Substitutions in an antibody against BetR

The target is a transcription regulator BetR N-terminal domain-containing protein from Rothia.

Target sequence: MYFMNTGRSISVEVGMNVRAELARSGQTIAAAATALNMSAPAFRRRLKGQVPFNVAELKEIQRITGTPFSDLVKVTEKAIAV

Starting antibody Fv, with heavy (H:) and light (L:) chains each numbered sequentially and target residues left unprefixed: VH: QVQLQESGPGLVKPSETLSLTCTVSGGSISSSKAYWGWIRQPPGKGLEWIGSIYYSGTTYYNPSLKSRVTISVDTSKNQFSLKMNSMTAADTAVYYCAREGQLIYRGYIVPLPIGFQYWGQGTLVTVSS VL: QSALTQPPSVSGAPGQRVAISCTGSSANIGADEYVHWYQQLPRTAPKLLIYGDSNRPSGVPDRFSGSQSGTSASLVITGLQPEDEADYFCQSYDDSLSANVFGTGTKVTVL

In silico complex, binder last:
């Protein structure tokens, strides 16, 4: 299975950006899923990077978190398990 | 690094209340923004989550045990505690305290469950007349 | 108490591959709640082995791997070693119970 340069690795990065912005903005996963008109399981699949967020979904995340769109899609810092 | 240690009596009479304390070192309950849990294991059997407390004091309980369990935190002593009423022989088990792992990303604790990463050594509690 | 179902035991010779299933429901694993795995050596506390379906904490060898599909999860051990003889538990979160749930446990025996 080839994972270099796949949408899954980009999707995982975007999922982590969304998680961080939800945490920063005080939004729950349930509230965000509702705002995107999707079930919590469907939203978790996107957060896990199993399904990529589409542009409309990211725009809605931008609206509820106040995060610039560029911050949602940029390659960023490594996650640190503590 | 975070270390956890259970303390309390190893023998409890039927119908009495179990009281256990978990002392945390190498980290601060008040500053870590973490979930602190109690898990038990009857001898030779599987693990059962009893409940957890968020650093802020909010508690979460296994529905099957909720009516007789209280978990509390004392941030000044860096401890959290378990009280379980109406003990029976079925409650004989090793009791563990544990902390959920955390993921930090872009300076925030992100909502990605990591499971119970830090565990105490466990303390056997026997319920016997 | 609700539990995730695991086989009671699996066995393999050194160097072989063993797999441990963890079967849940639409309220937990099937709702895409994360699955975690713990190794418990005799007379010791459980140790986190895999978190978030497939991630290894620092210090866990890459011969341990986890996966999730549908209502089930799997832990695979390749290159089985004598020190892998232990009990293994899966864990998830059940949305309907609002509770952490553990698997029934699997004893791995190294022949």
């Amino acid at each position: 299975m080839y994972f270099m340069n796949t949408g899954r690795s980009i999707s995982v990065e975007v999922g982590m950006n969304v998680r961080a912005e939800l945490a920063r903005s005080g939004q729950t996963i349930a509230a965000a899923a509702t705002a995107l008109n999707m079930s919590a399981p469907a939203f978790r699949r996107r957060l896990k990077g199993q399904v990529p967020f589409n542009v409309a979904e990211l725009k809605e995340i931008q609206r509820i978190t106040g995060t610039p769109f560029s911050d949602l899609v940029k390659v960023t810092e490594k996650a640190i398990a503590v | 690094q975070v270390q956890l240690q259970e303390s309390g009596p190893g023998l409890v009479k039927p119908s009495e209340t179990l009281s256990l304390t978990c002392t945390v070192s190498g980290g601060s309950i008040s500053s870590s923004k973490a979930y602190w849990g109690w898990i038990r294991q009857p001898p030779g059997k599987g693990l059962e989550w009893i409940g957890s407390i968020y650093y802020s004091g909010t508690t979460y309980y296994n529905p099957s045990l909720k009516s007789r369990v209280t978990i509390s935190v004392d941030t000044s002593k860096n401890q959290f505690s378990l009280k379980m009423n109406s003990m029976t022989a079925a409650d004989t088990a090793v009791y563990y305290c544990a902390r959920e792992g955390q993921l930090i990303y872009r300076g925030y604790i992100v909502p990605l469950p990591i499971g119970f990463q830090y565990w105490g050594q466990g303390t056997l509690v026997t319920v016997s007349s | 108490q609700s539990a995730l179902t695991q086989p009671p035991s699996v066995s393999g010779a050194p160097g072989q591959r063993v797999a441990i299933s963890c079967t849940g429901s639409s309220a937990n694993i099937g709702a895409d709640e994360y699955v975690h795995w713990y190794q418990q050596l005799p007379r010791t506390a459980p140790k986190l082995l895999i978190y978030g379906d497939s991630n290894r904490p620092s210090g866990v060898p890459d011969r341990f791997s986890g996966s999730q599909s549908g209502t089930s999860a799997s832990l695979v051990i390749t290159g089985l070693q004598p020190e892998d003889e232990a009990d293994y538990f899966c864990q998830s979160y059940d949305d309907s119970l609002s509770a952490n749930v553990f698997g029934t446990g699997t004893k791995v025996t190294v022949l």

All structures and binding effects here come from computational prediction, not from measurement.

The first design, H:Y105Q + H:I114Y + L:D32N, is predicted to impair binding. In the starting antibody, H:Tyr105 of CDR-H3 hydrogen-bonds to Glu13, Asn17 and Thr76 and covers a patch including Met16 and Ala20, while H:Ile114 only grazes Ala81. L:Asp32 of CDR-L1 forms salt bridges with Arg45 and Lys48. The variant has no reliable pose, perhaps because it gives up both a broad ring and a well-placed charge.

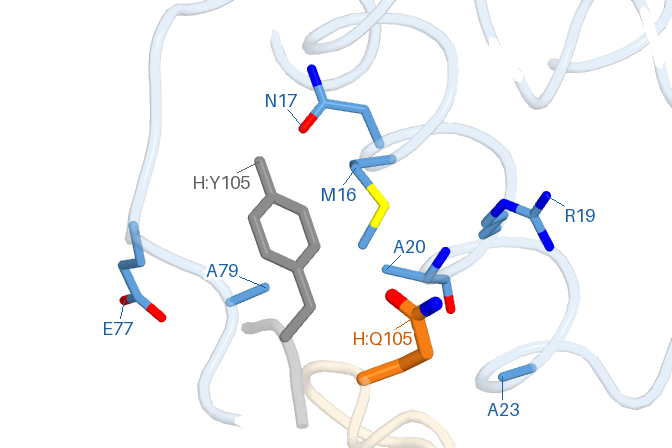
H:Y105Q overlaid on the earlier pose near Met16, Asn17 and Ala20, with the old side chain gray, the new one orange and target residues blue. Here and below, any dashes link polar atoms that lie close in one sampled model; the text counts only contacts that most of the models share.

With H:L112V + H:Y118W, binding is predicted to suffer. Both lie in CDR-H3, where H:Leu112 rests against Arg19 and H:Tyr118 hardly reaches Val82. The new complex is uncertain, and these modest contacts do not explain why.

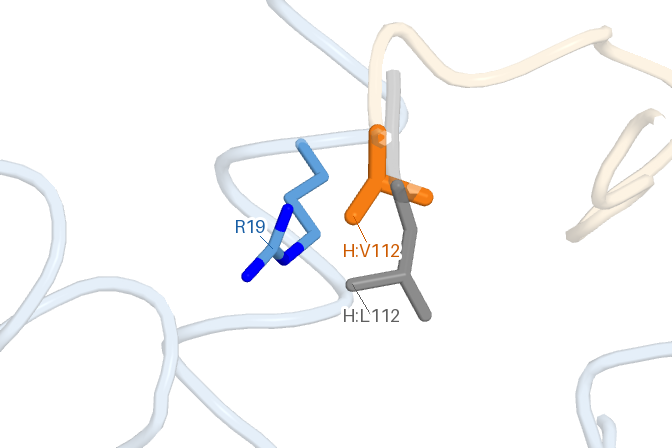
H:L112V beside Arg19.

L:Y34R + L:Y51R is predicted to impair binding. L:Tyr34 hydrogen-bonds to Arg19 and lies against it and Lys48, whereas the framework residue L:Tyr51 has no lasting contact. No clear pose emerges, plausibly because positive charge is added beside an already positive surface.

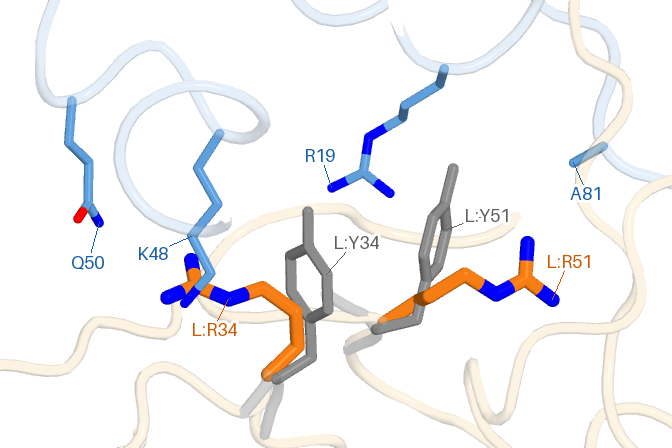
L:Y34R + L:Y51R overlaid on the earlier pose near Arg19, Lys48 and Ala81.

For H:G107R + H:P111K + H:L112W, the prediction is impaired binding. H:Gly107 makes no steady contact, but H:Pro111 touches Arg19 and Ile29 and hydrogen-bonds to Arg19 through its backbone. Replacing glycine and proline may reshape the loop, and tryptophan may crowd Arg19, although the model is too uncertain to tell.

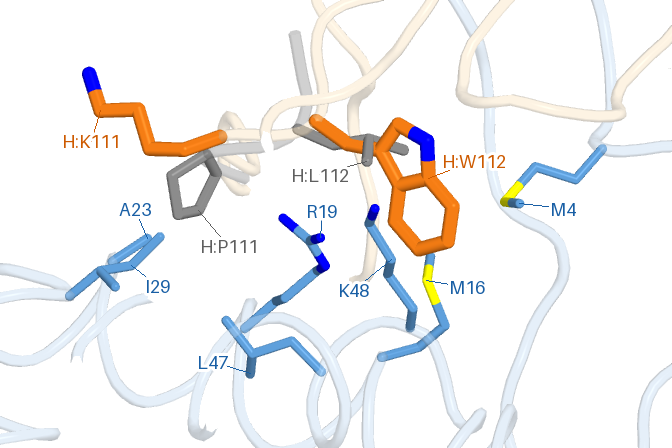
H:L112W + H:P111K near Arg19, Ala23 and Ile29.

H:L103E + H:R106N + L:Y34D is also predicted to impair binding, leaving no dependable pose. H:Leu103 sits among Met16, Ala79 and Ala81, an awkward setting for a charge. H:Arg106 pairs with Glu21 and hydrogen-bonds to Asn17 and the Asp71 backbone, a span asparagine is unlikely to cover. Aspartate could complement Arg19 and Lys48, but it removes the ring that lay against them.

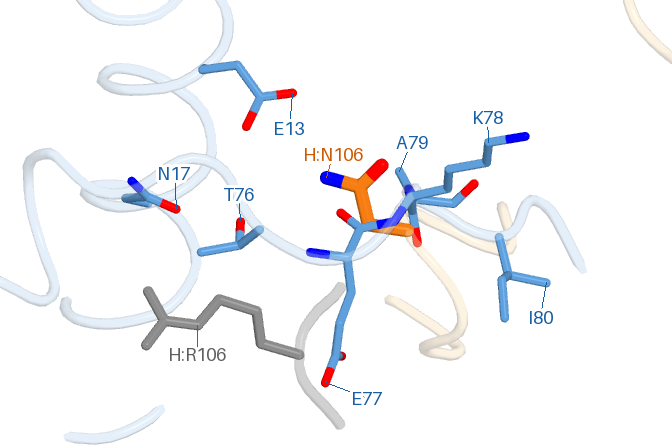
H:R106N overlaid on the earlier pose near Glu13, Asn17 and Thr76.

The next design, H:G101V + H:Y105N + H:Q117V, is predicted to impair binding. H:Gly101 and H:Gln117 only brush Val82, so the main contacts at stake belong to H:Tyr105. Asparagine can hydrogen-bond but covers much less surface, which may be why the antibody finds no settled position.

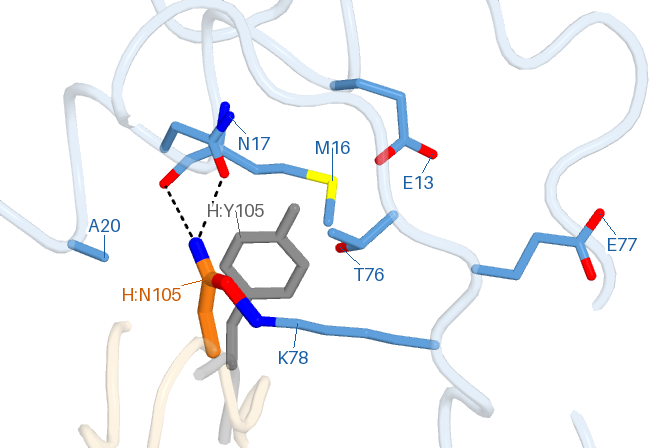
H:Y105N near Glu13, Asn17 and Thr76.

Combining H:P111V + L:Y51R + L:D95Y gives a predicted impairment. Besides altering the proline against Arg19 and Ile29 and adding a framework charge, it removes the acid through which L:Asp95 of CDR-L3 pairs with Arg44. Any of these could account for the unresolved pose.

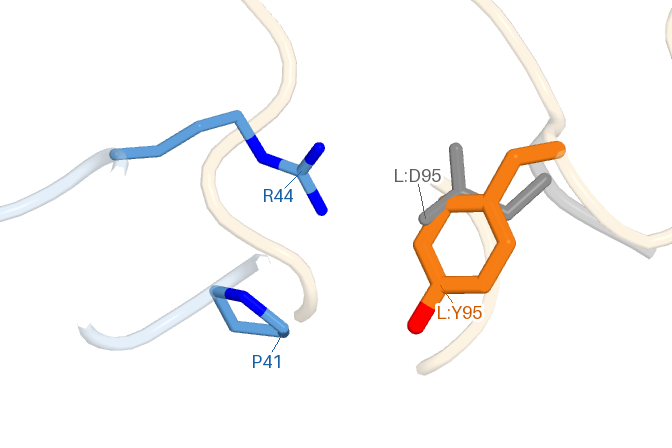
L:D95Y overlaid on the earlier pose near Pro41 and Arg44.

H:R106K + L:A31L is predicted to impair binding. Lysine keeps the charge that suits Glu21 but has fewer hydrogen-bond donors than arginine. L:Ala31 binds Arg44 through its backbone, a contact that a bulkier side chain might displace. Without a trustworthy model, both explanations remain tentative.

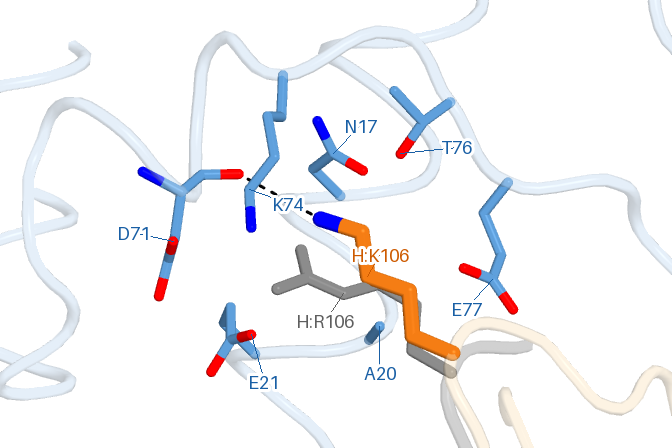
H:R106K near Asn17, Glu21 and Asp71.

Binding is predicted to be impaired by H:L103G + H:I104A. H:Ile104 makes a backbone hydrogen bond with Ile80 in the target's terminal strand and touches Val82, while H:Leu103 covers Ala79 and Ala81. Trimming both side chains probably loosens this strand pairing, and no convincing pose remains.

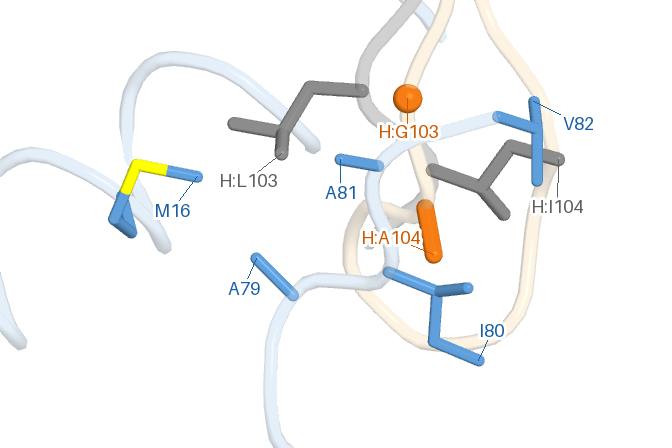
H:L103G + H:I104A overlaid on the earlier pose near Met16 and Ala79 to Val82.

H:R106W + L:E33N is predicted to impair binding and yields no reliable arrangement. Neutral residues replace the partners in two salt bridges, H:Arg106 with Glu21 and L:Glu33 with Arg44, so lost charge pairing is a reasonable suspect.

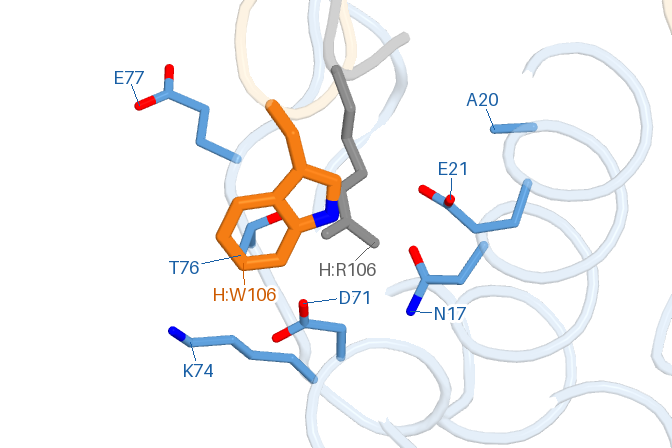
H:R106W near Asn17, Glu21 and Asp71.

H:L112V + H:Y118W + L:Y34F is predicted to improve binding and replaces the starting antibody as the working design. H:Val112 keeps the Arg19 contact, and H:Trp118 now rests on Val82. L:Phe34 loses the hydrogen bond to Arg19 but packs against Arg19, Arg44 and Lys48. The pose shifts: H:Tyr105 leaves Met16 and Ala79 and gains a hydrogen bond to Glu21, while H:Arg106 loses its bond to Asn17 and settles against Asp71.

The two heavy-chain substitutions alone were predicted to impair binding, so L:Y34F makes the difference in this background. A ring without a hydroxyl may nestle more easily among the long stems of these basic side chains.

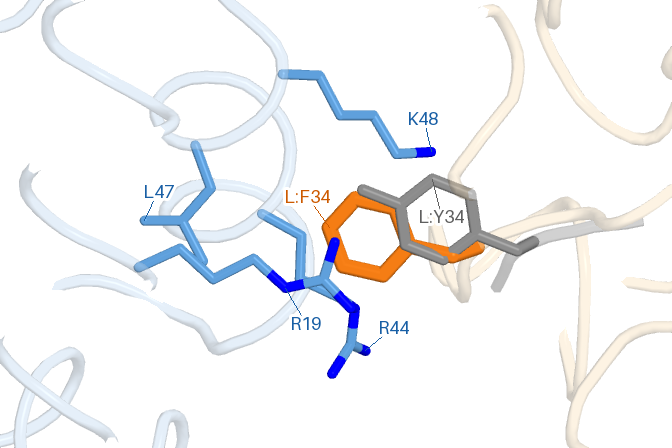
L:Y34F among Arg19, Arg44, Leu47 and Lys48.

Against this working design, H:Y105L + L:R56K is predicted to impair binding severely. H:Tyr105 now lies against Asn17, Ala20, Glu21, Thr76 and Lys78, and leucine can supply neither its flat face nor its hydrogen bond. L:Arg56 of CDR-L2 has no steady contact, making the tyrosine the likelier, though unproven, reason that no firm pose is found.

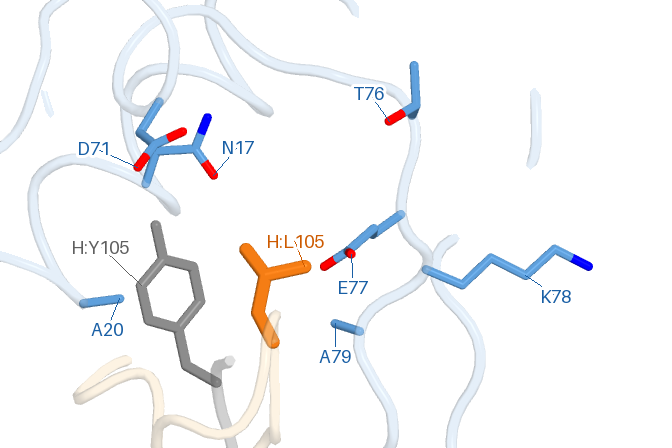
H:Y105L near Asn17, Ala20 and Thr76.

A large predicted impairment accompanies H:I104Y + H:Y105V + H:Q117E. In the shifted pose, H:Ile104 pairs its backbone with Ala79 and touches Ala81, while H:Gln117 skims Ile80 and Ala81. The variant cannot be placed reliably. Shrinking H:Tyr105 is again a suspect, but a bulky ring next door or the new acid could contribute.

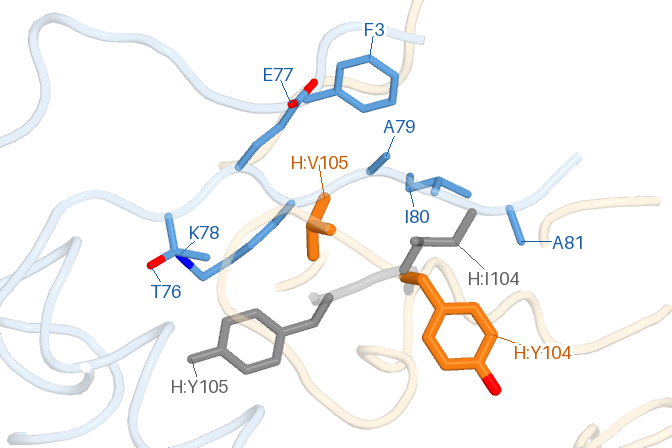
H:Y105V + H:I104Y overlaid on the earlier pose near Thr76 to Ala81.

H:V112S + L:A31S is predicted to impair binding greatly. Serine offers less nonpolar surface to Arg19 than H:Val112 does, although it could in principle keep the backbone bond from L:Ala31 to Arg44. The pose becomes uncertain, and the contacts do little to explain so large an effect.

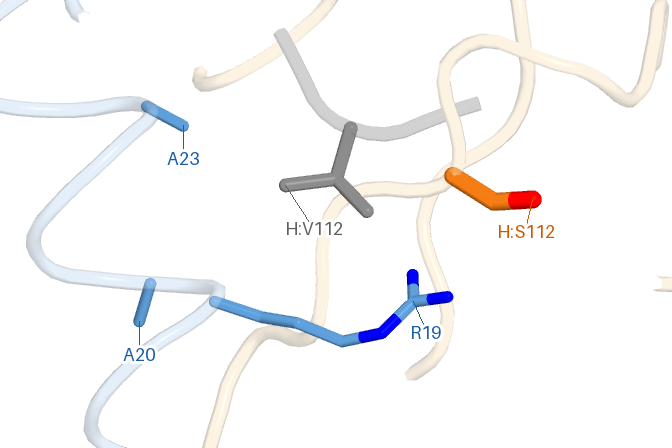
H:V112S near Arg19, Ala20 and Ala23.

With H:L103V + H:I104R, binding is predicted to improve, and both substitutions enter the working design. H:Leu103 had been only skimming Lys78 to Ile80, whereas H:Val103 packs against Ala79 and Ile80. H:Arg104 moves the backbone pairing from Ala79 back to Ile80 and lies against Val82. H:Ile109 picks up Val82, H:Val110 meets Ala20, and H:Arg106 trades its Asp71 salt bridge for a bond to the Lys74 backbone. The strand alignment may matter more than the new charge, which forms no salt bridge.

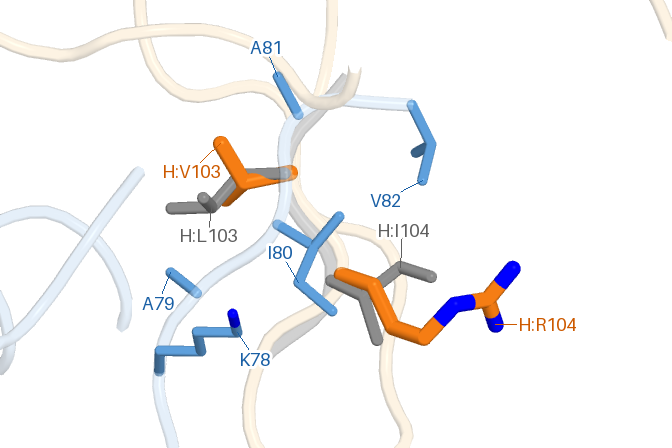
H:I104R + H:L103V beside Lys78 to Val82.

H:Y108K + L:E33V is predicted to impair binding sharply. H:Tyr108 has no steady contact in the working design, but L:Glu33 both lies along Arg44 and pairs with its charge. Removing an acid and adding a base near a positive target surface could explain the lack of a credible pose.

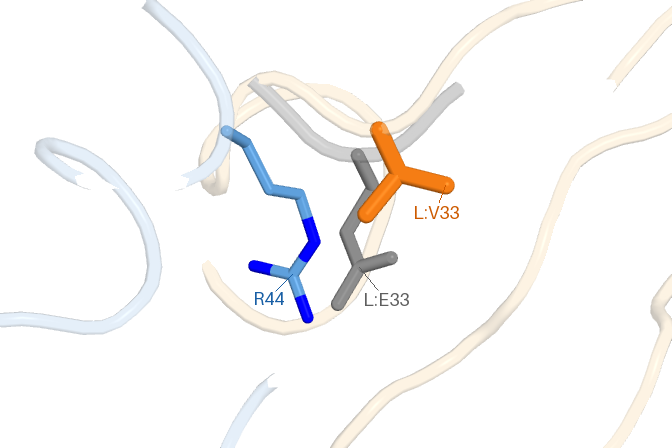
L:E33V beside Arg44.

For L:E33V + L:F34P, the predicted impairment is likewise large, with no well-defined complex. The acid facing Arg44 is removed again, now along with the ring against Arg19, Arg44 and Lys48. Proline may also distort the CDR-L1 backbone.

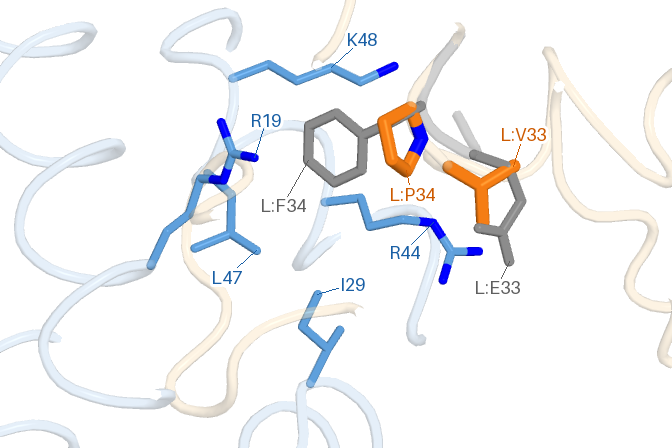
L:F34P + L:E33V overlaid on the earlier pose near Arg19, Arg44 and Lys48.

H:V103L + L:R56M is predicted to improve binding greatly, and both substitutions are kept. The restored H:Leu103 touches Ala79 but not Ile80, and L:Met56, like the arginine before it, makes no steady contact. L:Asp53 gains packing against Lys48, while H:Ile109 leaves Val82. These small changes do not explain the size of the gain. Shedding a positive charge might help, but neither substitution was tried alone.

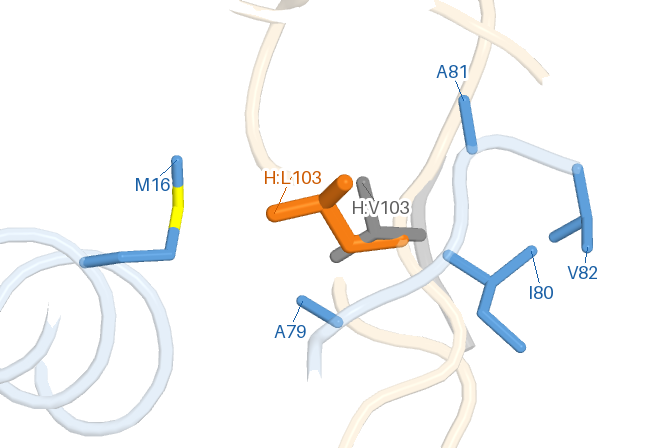
H:V103L near Met16, Ala79 and Ile80.

This last design is the best overall, with a confidently modelled interface and far better predicted binding than the start. It carries H:I104R + H:L112V + H:Y118W + L:Y34F + L:R56M.

Final sequence: VH: QVQLQESGPGLVKPSETLSLTCTVSGGSISSSKAYWGWIRQPPGKGLEWIGSIYYSGTTYYNPSLKSRVTISVDTSKNQFSLKMNSMTAADTAVYYCAREGQLRYRGYIVPVPIGFQWWGQGTLVTVSS VL: QSALTQPPSVSGAPGQRVAISCTGSSANIGADEFVHWYQQLPRTAPKLLIYGDSNMPSGVPDRFSGSQSGTSASLVITGLQPEDEADYFCQSYDDSLSANVFGTGTKVTVL

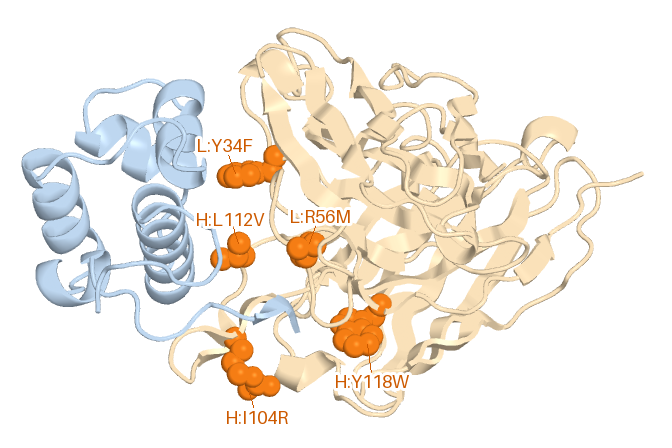
The final complex, with the target pale blue, the antibody pale orange and side chains that differ from the start as orange spheres.

The predictions favor a CDR-H3 that pairs with the target's terminal strand, through backbone bonds from H:Gln102 to Val82 and H:Arg104 to Ile80, with nonpolar support from H:Leu103 and H:Trp118. Along the neighboring helix, they favor tyrosine at H:105 to cover Asn17 and Ala20 and hydrogen-bond to Glu21, and a nonpolar H:Val112 against Arg19. H:Arg106 supplies long-reaching donors to the Asp71 and Lys74 backbones.

On the light chain, they favor phenylalanine at L:34 among Arg19, Arg44, Leu47 and Lys48, surrounded by acids: L:Asp32 for Arg45 and Lys48, L:Glu33 and L:Asp95 for Arg44, and L:Asp53 for Lys48. They argue against neutralizing the acids at L:32, L:33 or L:95, adding positive charge near that basic patch, shrinking H:Tyr105, replacing H:Arg106 or H:Pro111, and trimming the strand-facing side chains to glycine and alanine. Because substitutions came in groups, these warnings apply most firmly to the combinations tried.